Student: What is the starting design, and how does it sit? It is a nanobody against thymidylate kinase from Gammaproteobacteria, with both chains numbered sequentially.

Target: MSYARGRLITLEGGEGAGKTTQARFIAAWLRAQGREVVTTREPGGSPLAEAIRRLVLADWNEGVAPITELLLIFAARSAHLQATVLPALQRGCDVVCDRFVDASWAYQGAGRGVEAHKLAAIEQMVLGDLRPDLTLVFDIDPSVGLARAQGRGDTNRFEAETLAFMQRVRQAYLDRAASEPQRCVVIDASLPSDAVGERIQKILEQRL

Starting nanobody: EVQLVESGGGLVQAGGSLRLSCVASGIDIEDQAMAWYRQPPGNERDWVATILIFGIFYADSVKGRFTVSRDNAKNTLYLQMNSLEPEDTATYYCWDFNAKIWGQGTLVTVSS

Predicted starting complex, target first:
Amino acid sequence: MSYARGRLITLEGGEGAGKTTQARFIAAWLRAQGREVVTTREPGGSPLAEAIRRLVLADWNEGVAPITELLLIFAARSAHLQATVLPALQRGCDVVCDRFVDASWAYQGAGRGVEAHKLAAIEQMVLGDLRPDLTLVFDIDPSVGLARAQGRGDTNRFEAETLAFMQRVRQAYLDRAASEPQRCVVIDASLPSDAVGERIQKILEQRL
Amino acid sequence: EVQLVESGGGLVQAGGSLRLSCVASGIDIEDQAMAWYRQPPGNERDWVATILIFGIFYADSVKGRFTVSRDNAKNTLYLQMNSLEPEDTATYYCWDFNAKIWGQGTLVTVSS
């Protein structure tokens, strides 16, 4: 008798990478394989986690320091794990999660400048031994995404500070994927959605 | 179907303020990278501001005067424009990076 635990599949990447469409595809593919699937997202994914999401993403006159942002995100992550993710995994349900711990390394770490040792410490505190079984890193050059937004190819007016932030986030995702090749797969998100979906299906067949 | 509808434009005197709204339907804006652009008369669209999940960025010309925010309950993106100058006269558009759509635009005219 096999007591198969559910699998944690995470989607990572910067804005404009098309993760929502592919999360739906992954969930549908897993269900077609006979799996029970929970789709979720971070920050959020439980009533308490959604309340914390609203707090961290709200517009505060005092601002939100990078360390404060990190603590709120990990509080939401802890609530999400307890209420949604861990119960699903324990009953053999697969979880497809739009952003997880890698996003904190990319955004709060590389993006906002929180030191790596602080991220490592709170990751150990909240996750313990839990790691995603598969992480799909949707990679796209932020300058290409910006050109699509402008529609006229005039990206020279883009604020250099914004692009620099996006590039730090992108590079952090790539660095994490390179350091954990057994868990992470980088996907070229600049391709058409159908081509991305076909690549994902091959990955799912190979790794799951 | 995904739609973005801008509103709140109008005629205002220099030094005045306006708040623009961009109401989204067919998507939940909480997870979206979104931006404001503007098209001055006779010119191309210029970037104004971008809001990411963990970052808000402004063009140099509007820093300190314009503020982007979201109201997730109303599924609405806002642009608060203060200390308006005649150079801010433009049609203002919101943009969603994931859905890759524009709204119809709302005209702001700043008189001297």

Tutor: The structures and outcomes here are all computed, and none is measured. In the binder's CDR1, Glu30 forms salt bridges with target Arg41 and Arg53. CDR2 lies against a largely hydrophobic stretch including target Leu57, Ile73, Tyr107 and Phe165. CDR3 meets target Gly16, Leu146 and Arg148, and framework aromatics rest on target Ala149 and Phe158.

Student: Is D31G with F57Y an upgrade for binding?

Tutor: No, it's a predicted downgrade. Binder Asp31 in CDR1 has no steady contact, while Phe57 in CDR2 packs against target Glu161, Thr162 and Phe165. The mutant has no reliable pose, so neither glycine's flexibility nor tyrosine's hydroxyl can be singled out.

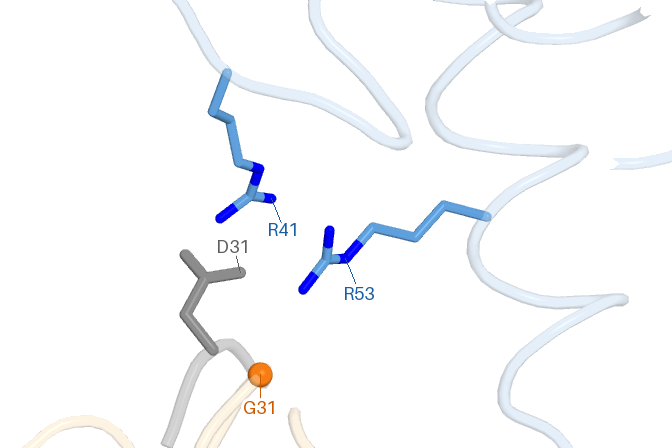
D31G near target Arg41 and Arg53, with the old side chain gray, the new residue orange and the target blue. Here and below, any dashes link polar atoms that lie close in one sampled model; the text counts only contacts that most of the models share.

Student: Assume N98D is introduced. Is binding predicted to drop?

Tutor: No, it's predicted to rise, making this the best design so far. Binder Asn98 in CDR3 hydrogen-bonds to the backbone of target Gly16, whereas aspartate only grazes target Gly16, Ala17, Gly18 and Thr20. Glycine-rich loops often welcome a negative charge, but the contacts don't explain the gain.

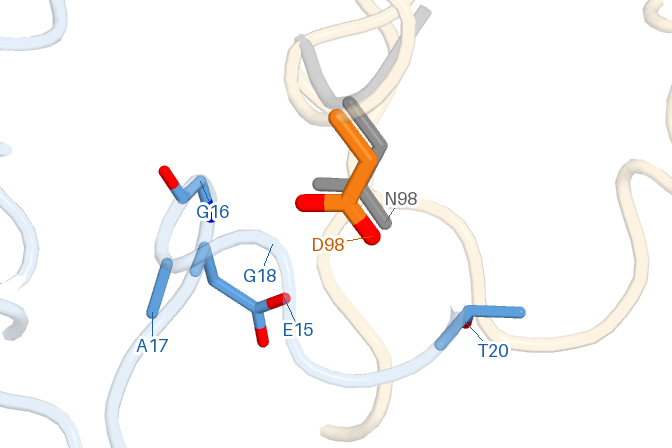
N98D beside target Glu15, Gly16, Ala17, Gly18 and Thr20.

Student: Can you tell me whether I53L damages the interface?

Tutor: No, binding likely holds, though the mutation isn't kept. This CDR2 position retains its backbone hydrogen bond to target Glu15 and trades packing on target Tyr107 for Leu57 and Arg99. An equally large hydrophobic side chain seems to serve.

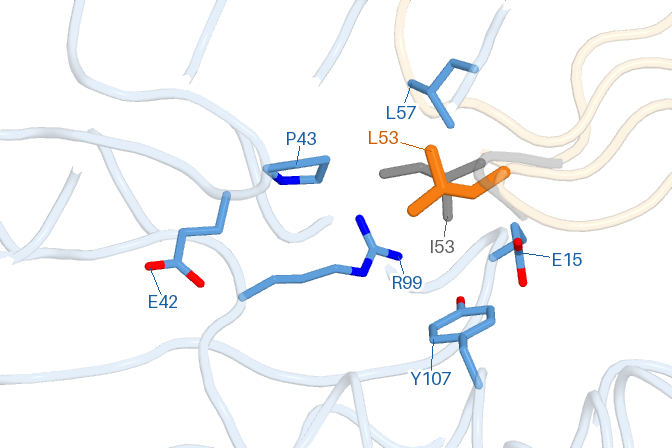
I53L among target Glu15, Leu57, Arg99 and Tyr107.

Student: Does E30D with D98N improve on the best design so far?

Tutor: No, it's a sideways move in the predictions, so Glu30 and Asp98 stay. The shorter acid in CDR1 still pairs with target Arg41 and Arg53, and binder Asn98 regains its bond to target Gly16. Binder Asp31 shifts its salt bridge from target Arg53 to Arg99. Opposing effects could be cancelling.

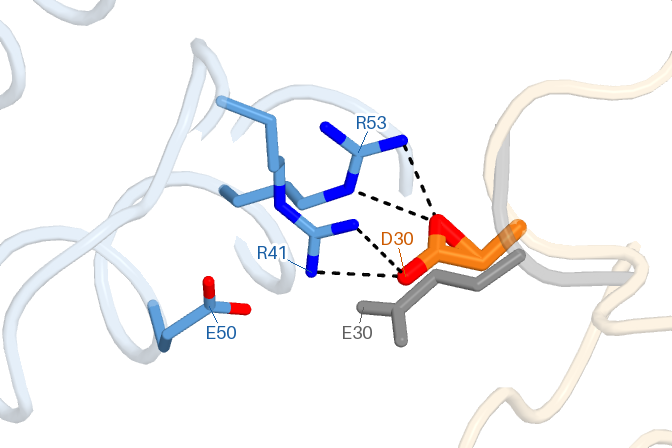
E30D with target Arg41, Glu50 and Arg53.

Student: Suppose F54L and F57Y go in together. Does predicted binding fall?

Tutor: Yes, sharply. Binder Phe54 in CDR2 nestles among target Pro43, Leu57, Glu69, Ile73 and Tyr107, and binder Phe57 lies on the helix carrying target Phe165. With both changed, no dependable pose emerges, and this step alone can't divide the blame.

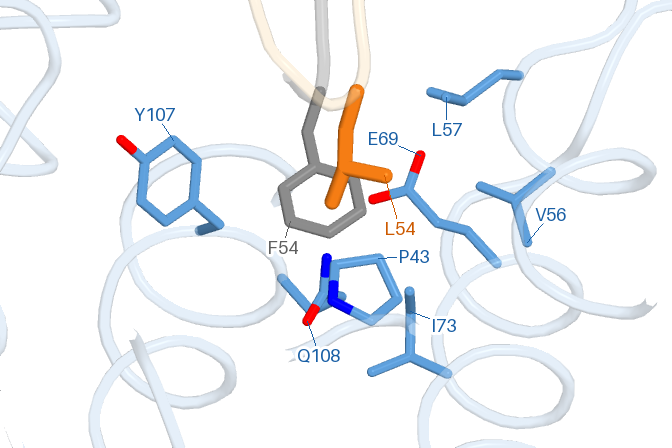
F54L among target Pro43, Leu57, Glu69, Ile73 and Tyr107.

Student: Does F54L on its own harm the interface?

Tutor: Yes, binding likely suffers badly, and again the pose is uncertain. This mutation is therefore enough to account for the previous loss. Leucine is hydrophobic too, so the pocket probably needs the size and flat face of the ring.

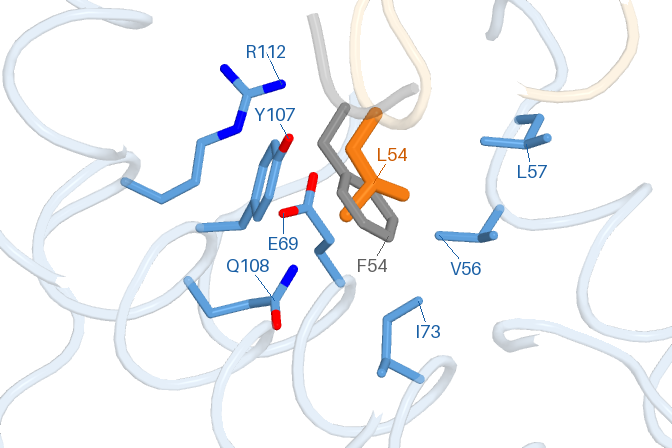
F54L near target Leu57, Glu69, Ile73 and Tyr107.

Student: Would F57H be an upgrade?

Tutor: No, predicted binding is about the same, and the binder keeps Phe57. Histidine gives up packing on target Glu161 and Phe165 but stays against Thr162 and hydrogen-bonds to it. The polar bond may offset the smaller hydrophobic contact.

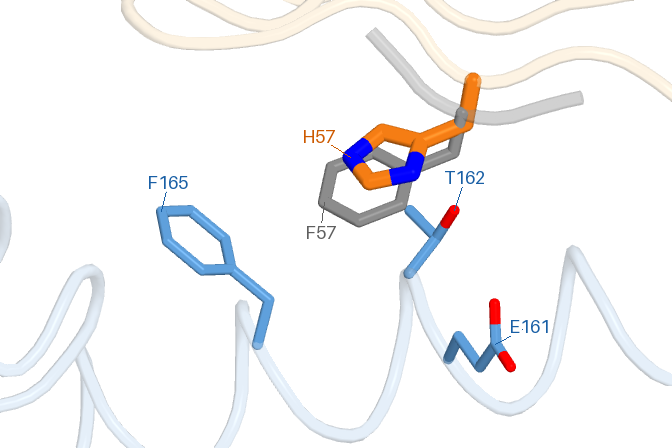
F57H beside target Glu161, Thr162 and Phe165.

Student: Assume L52V and F97W are introduced. Is binding expected to weaken?

Tutor: No, it's expected to stay level, and neither is kept. At CDR2 position 52, valine still touches target Glu15 and Phe165 but loses Met166. In CDR3, Phe97 packs only on target Leu146, while tryptophan reaches Glu15, Gly16, Pro142, Gly145 and Met166 and bonds to the Gly145 backbone. One change could be masking the other.

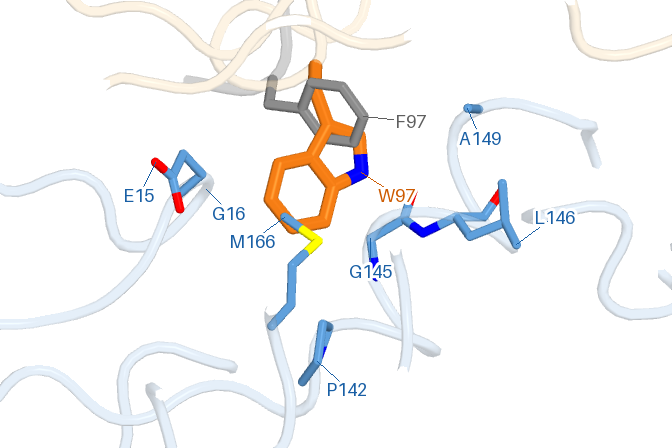
F97W among target Glu15, Gly16, Pro142, Gly145, Leu146 and Met166.

Student: Can you say whether I53R hurts the interface?

Tutor: Yes, binding likely suffers heavily. Binder Ile53 packs on target Tyr107 and makes a backbone bond to Glu15, while the arginine version finds no trustworthy pose. A long, positive side chain probably fits poorly in this partly hydrophobic spot near target Arg99.

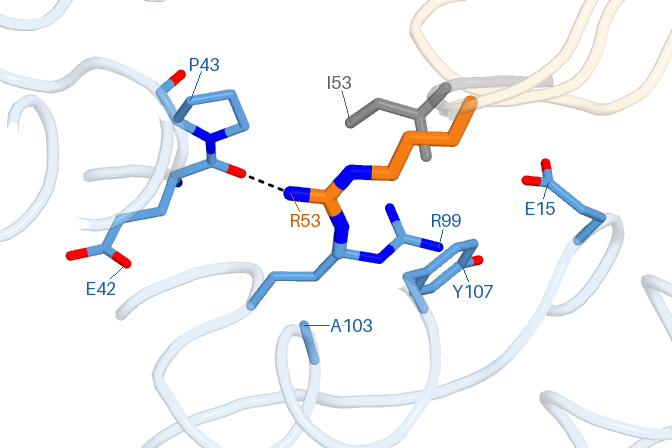
I53R near target Glu15, Arg99 and Tyr107.

Student: Is F97L a step up?

Tutor: No, it's predicted to be a sideways move, so the binder retains Phe97. The ring rests on target Leu146, whereas leucine merely brushes Leu146 and Met166. That suggests phenylalanine contributes little here in this design.

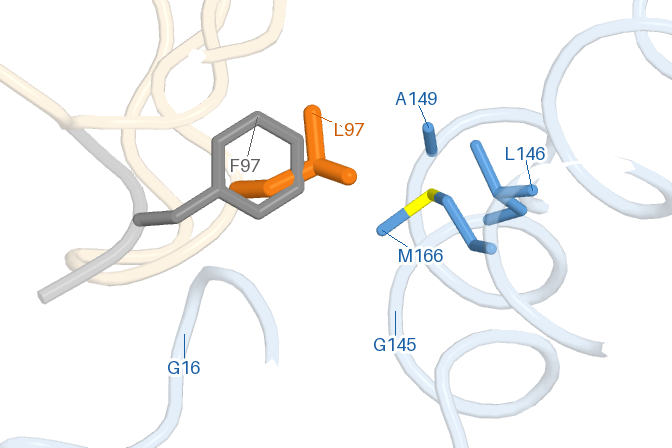
F97L near target Leu146 and Met166.

Student: With L52H and I53V introduced, is binding predicted to drop?

Tutor: Yes, steeply, with no convincing pose. Binder Leu52 packs on target Glu15, Phe165 and Met166, and Ile53 on target Tyr107. Making one CDR2 residue polar and shortening its neighbor may disrupt that packing, but their shares are unknown.

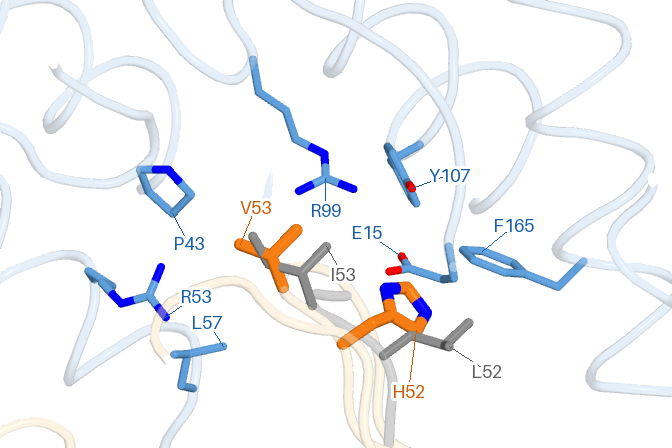
L52H and I53V with target Glu15, Leu57, Arg99, Tyr107 and Phe165.

Student: Do F97Y and K100N together damage the interface?

Tutor: No, they likely benefit binding greatly, and this becomes the best design so far. In CDR3, Tyr97 keeps target Leu146 and adds Glu15, Gly16, Gly145 and Met166. Binder Lys100 puts a positive charge near target Arg148, while neutral asparagine packs against it. Broader packing and less repulsion may both help, although binder Ile53 loses its backbone bond to target Glu15.

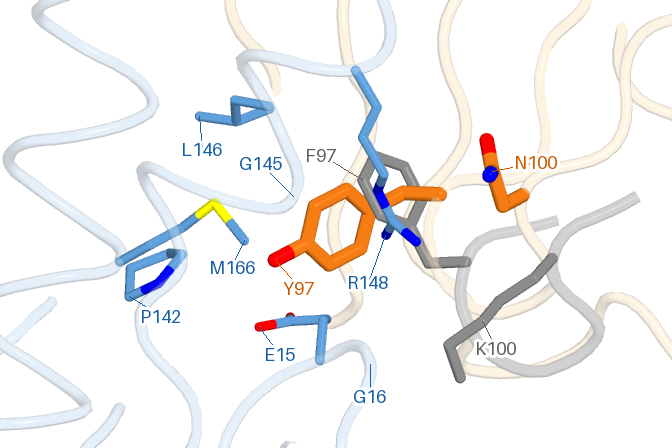
F97Y and K100N with target Glu15, Gly16, Gly145, Leu146, Arg148 and Met166.

Student: Is I56R an upgrade over that design?

Tutor: Yes, it's a predicted upgrade and is carried forward. Binder Ile56 in CDR2 has no lasting contact. Arginine forms a salt bridge with target Asp59 and a hydrogen bond to the backbone of target Leu57. Its length and charge appear to recruit an unused acidic loop.

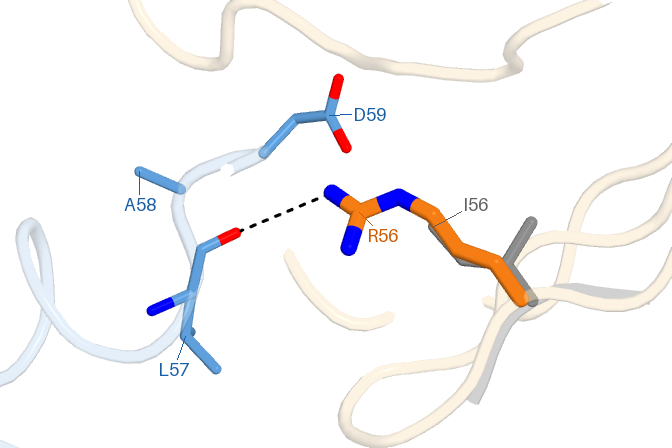
I56R beside target Leu57, Ala58 and Asp59.

Student: Assume Y97F is introduced. Does predicted binding decline?

Tutor: Yes, it declines, so the binder keeps Tyr97. Phenylalanine packs on the same target residues, but the hydrogen bond from this position's backbone to target Arg148 disappears. The hydroxyl may help indirectly by positioning the loop. This supports a role for tyrosine in the earlier gain, without settling what K100N adds.

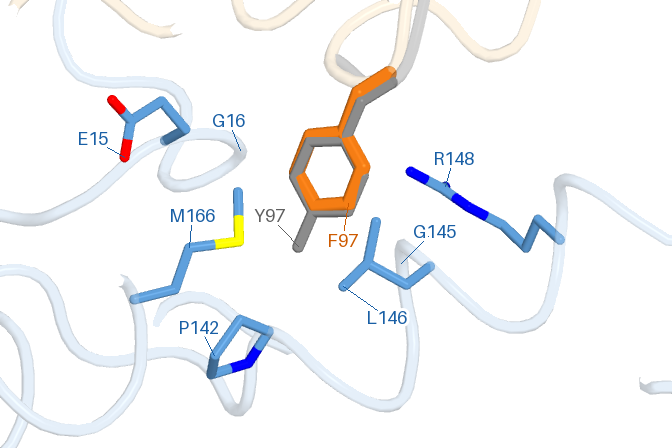
Y97F among target Glu15, Gly16, Gly145, Leu146, Arg148 and Met166.

Student: Can you tell me whether I53V alone harms the interface?

Tutor: Yes, binding likely suffers. Binder Ile53 now packs against target Leu57, Arg99 and Tyr107. Valine, one carbon shorter, loses Tyr107 and only skims target Glu15, Leu57 and Arg99. Since leucine is tolerated, reach seems to matter more than branching.

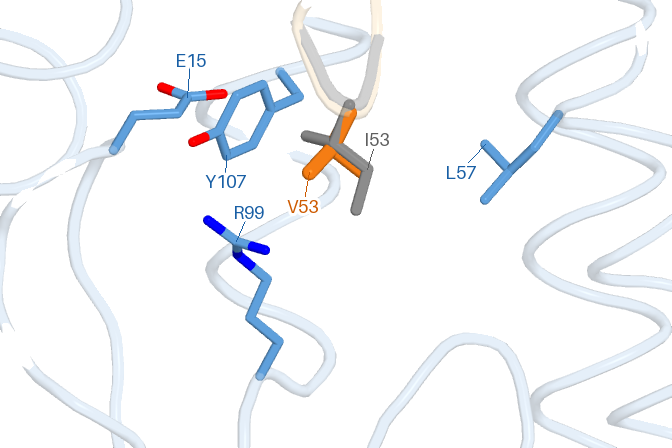
I53V with target Glu15, Leu57, Arg99 and Tyr107.

Student: Is D31G with F54N an improvement?

Tutor: No, it's a large predicted downgrade, without a settled pose. Binder Asp31 here has a salt bridge to target Arg53, which glycine cannot make. Asparagine replaces binder Phe54 with a small polar group in a mostly hydrophobic pocket. Given F54L, losing the ring is a likely cause, though both mutations could contribute.

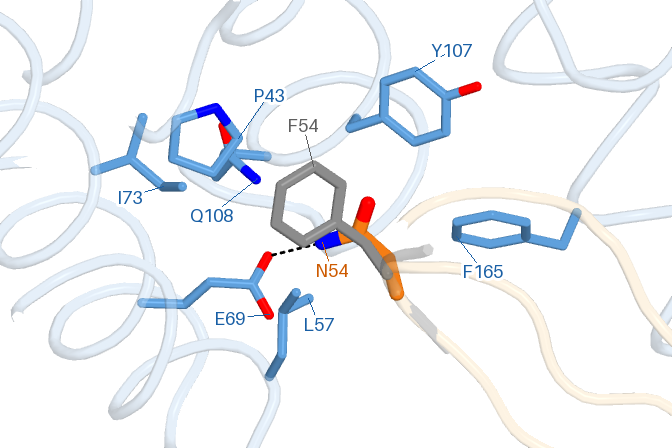
F54N among target Pro43, Leu57, Glu69, Ile73 and Tyr107.

Student: Suppose A33K and L52K are introduced. Is binding expected to drop?

Tutor: Yes, a great deal. Binder Ala33 in CDR1 and Leu52 both pack on target Glu15, and Leu52 also on Phe165. Lysines might seem to suit that glutamate, yet no reliable pose results. Crowding or buried charge could be responsible, at either position.

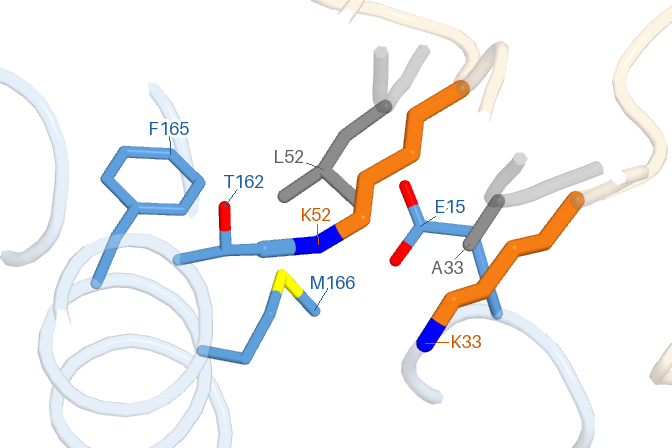
A33K and L52K near target Glu15, Thr162, Phe165 and Met166.

Student: Which design is best overall?

Tutor: The one carrying I56R, F97Y, N98D and K100N. It has a confidently modelled interface and is predicted to bind far better than the start.

Final nanobody: EVQLVESGGGLVQAGGSLRLSCVASGIDIEDQAMAWYRQPPGNERDWVATILIFGRFYADSVKGRFTVSRDNAKNTLYLQMNSLEPEDTATYYCWDYDANIWGQGTLVTVSS

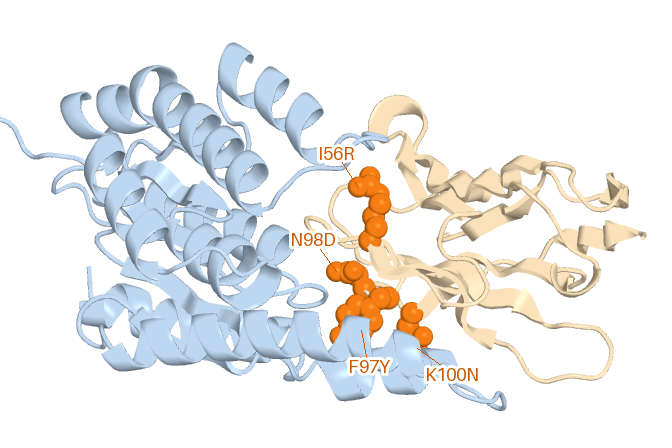
The final complex, with the target pale blue, the binder pale orange and side chains that differ from the start as orange spheres.

Student: So what does this target want from a binder?

Tutor: The predictions favor a hydrophobic CDR2 core: Phe54 in the pocket by target Ile73 and Tyr107, isoleucine or leucine at 53, and a nonpolar residue at 52. Position 57 accepts phenylalanine or histidine against target Thr162.

Around that core, they favor binder Arg56 reaching target Asp59, and the best design keeps acids at 30 and 31 facing target arginines. In CDR3 they favor Tyr97 beside target Leu146 and Met166, and Asp98, which in the final model bonds to the backbone of target Gly16. Neutral Asn100 sits well by target Arg148, though it is never tested alone.

They argue against replacing the binder's Phe54 ring, shortening Ile53 or making it positive, and removing the Tyr97 hydroxyl. Polar or charged residues at 52, lysine at 33, glycine at 31 and tyrosine at 57 also warrant caution, although each appears only in a losing pair.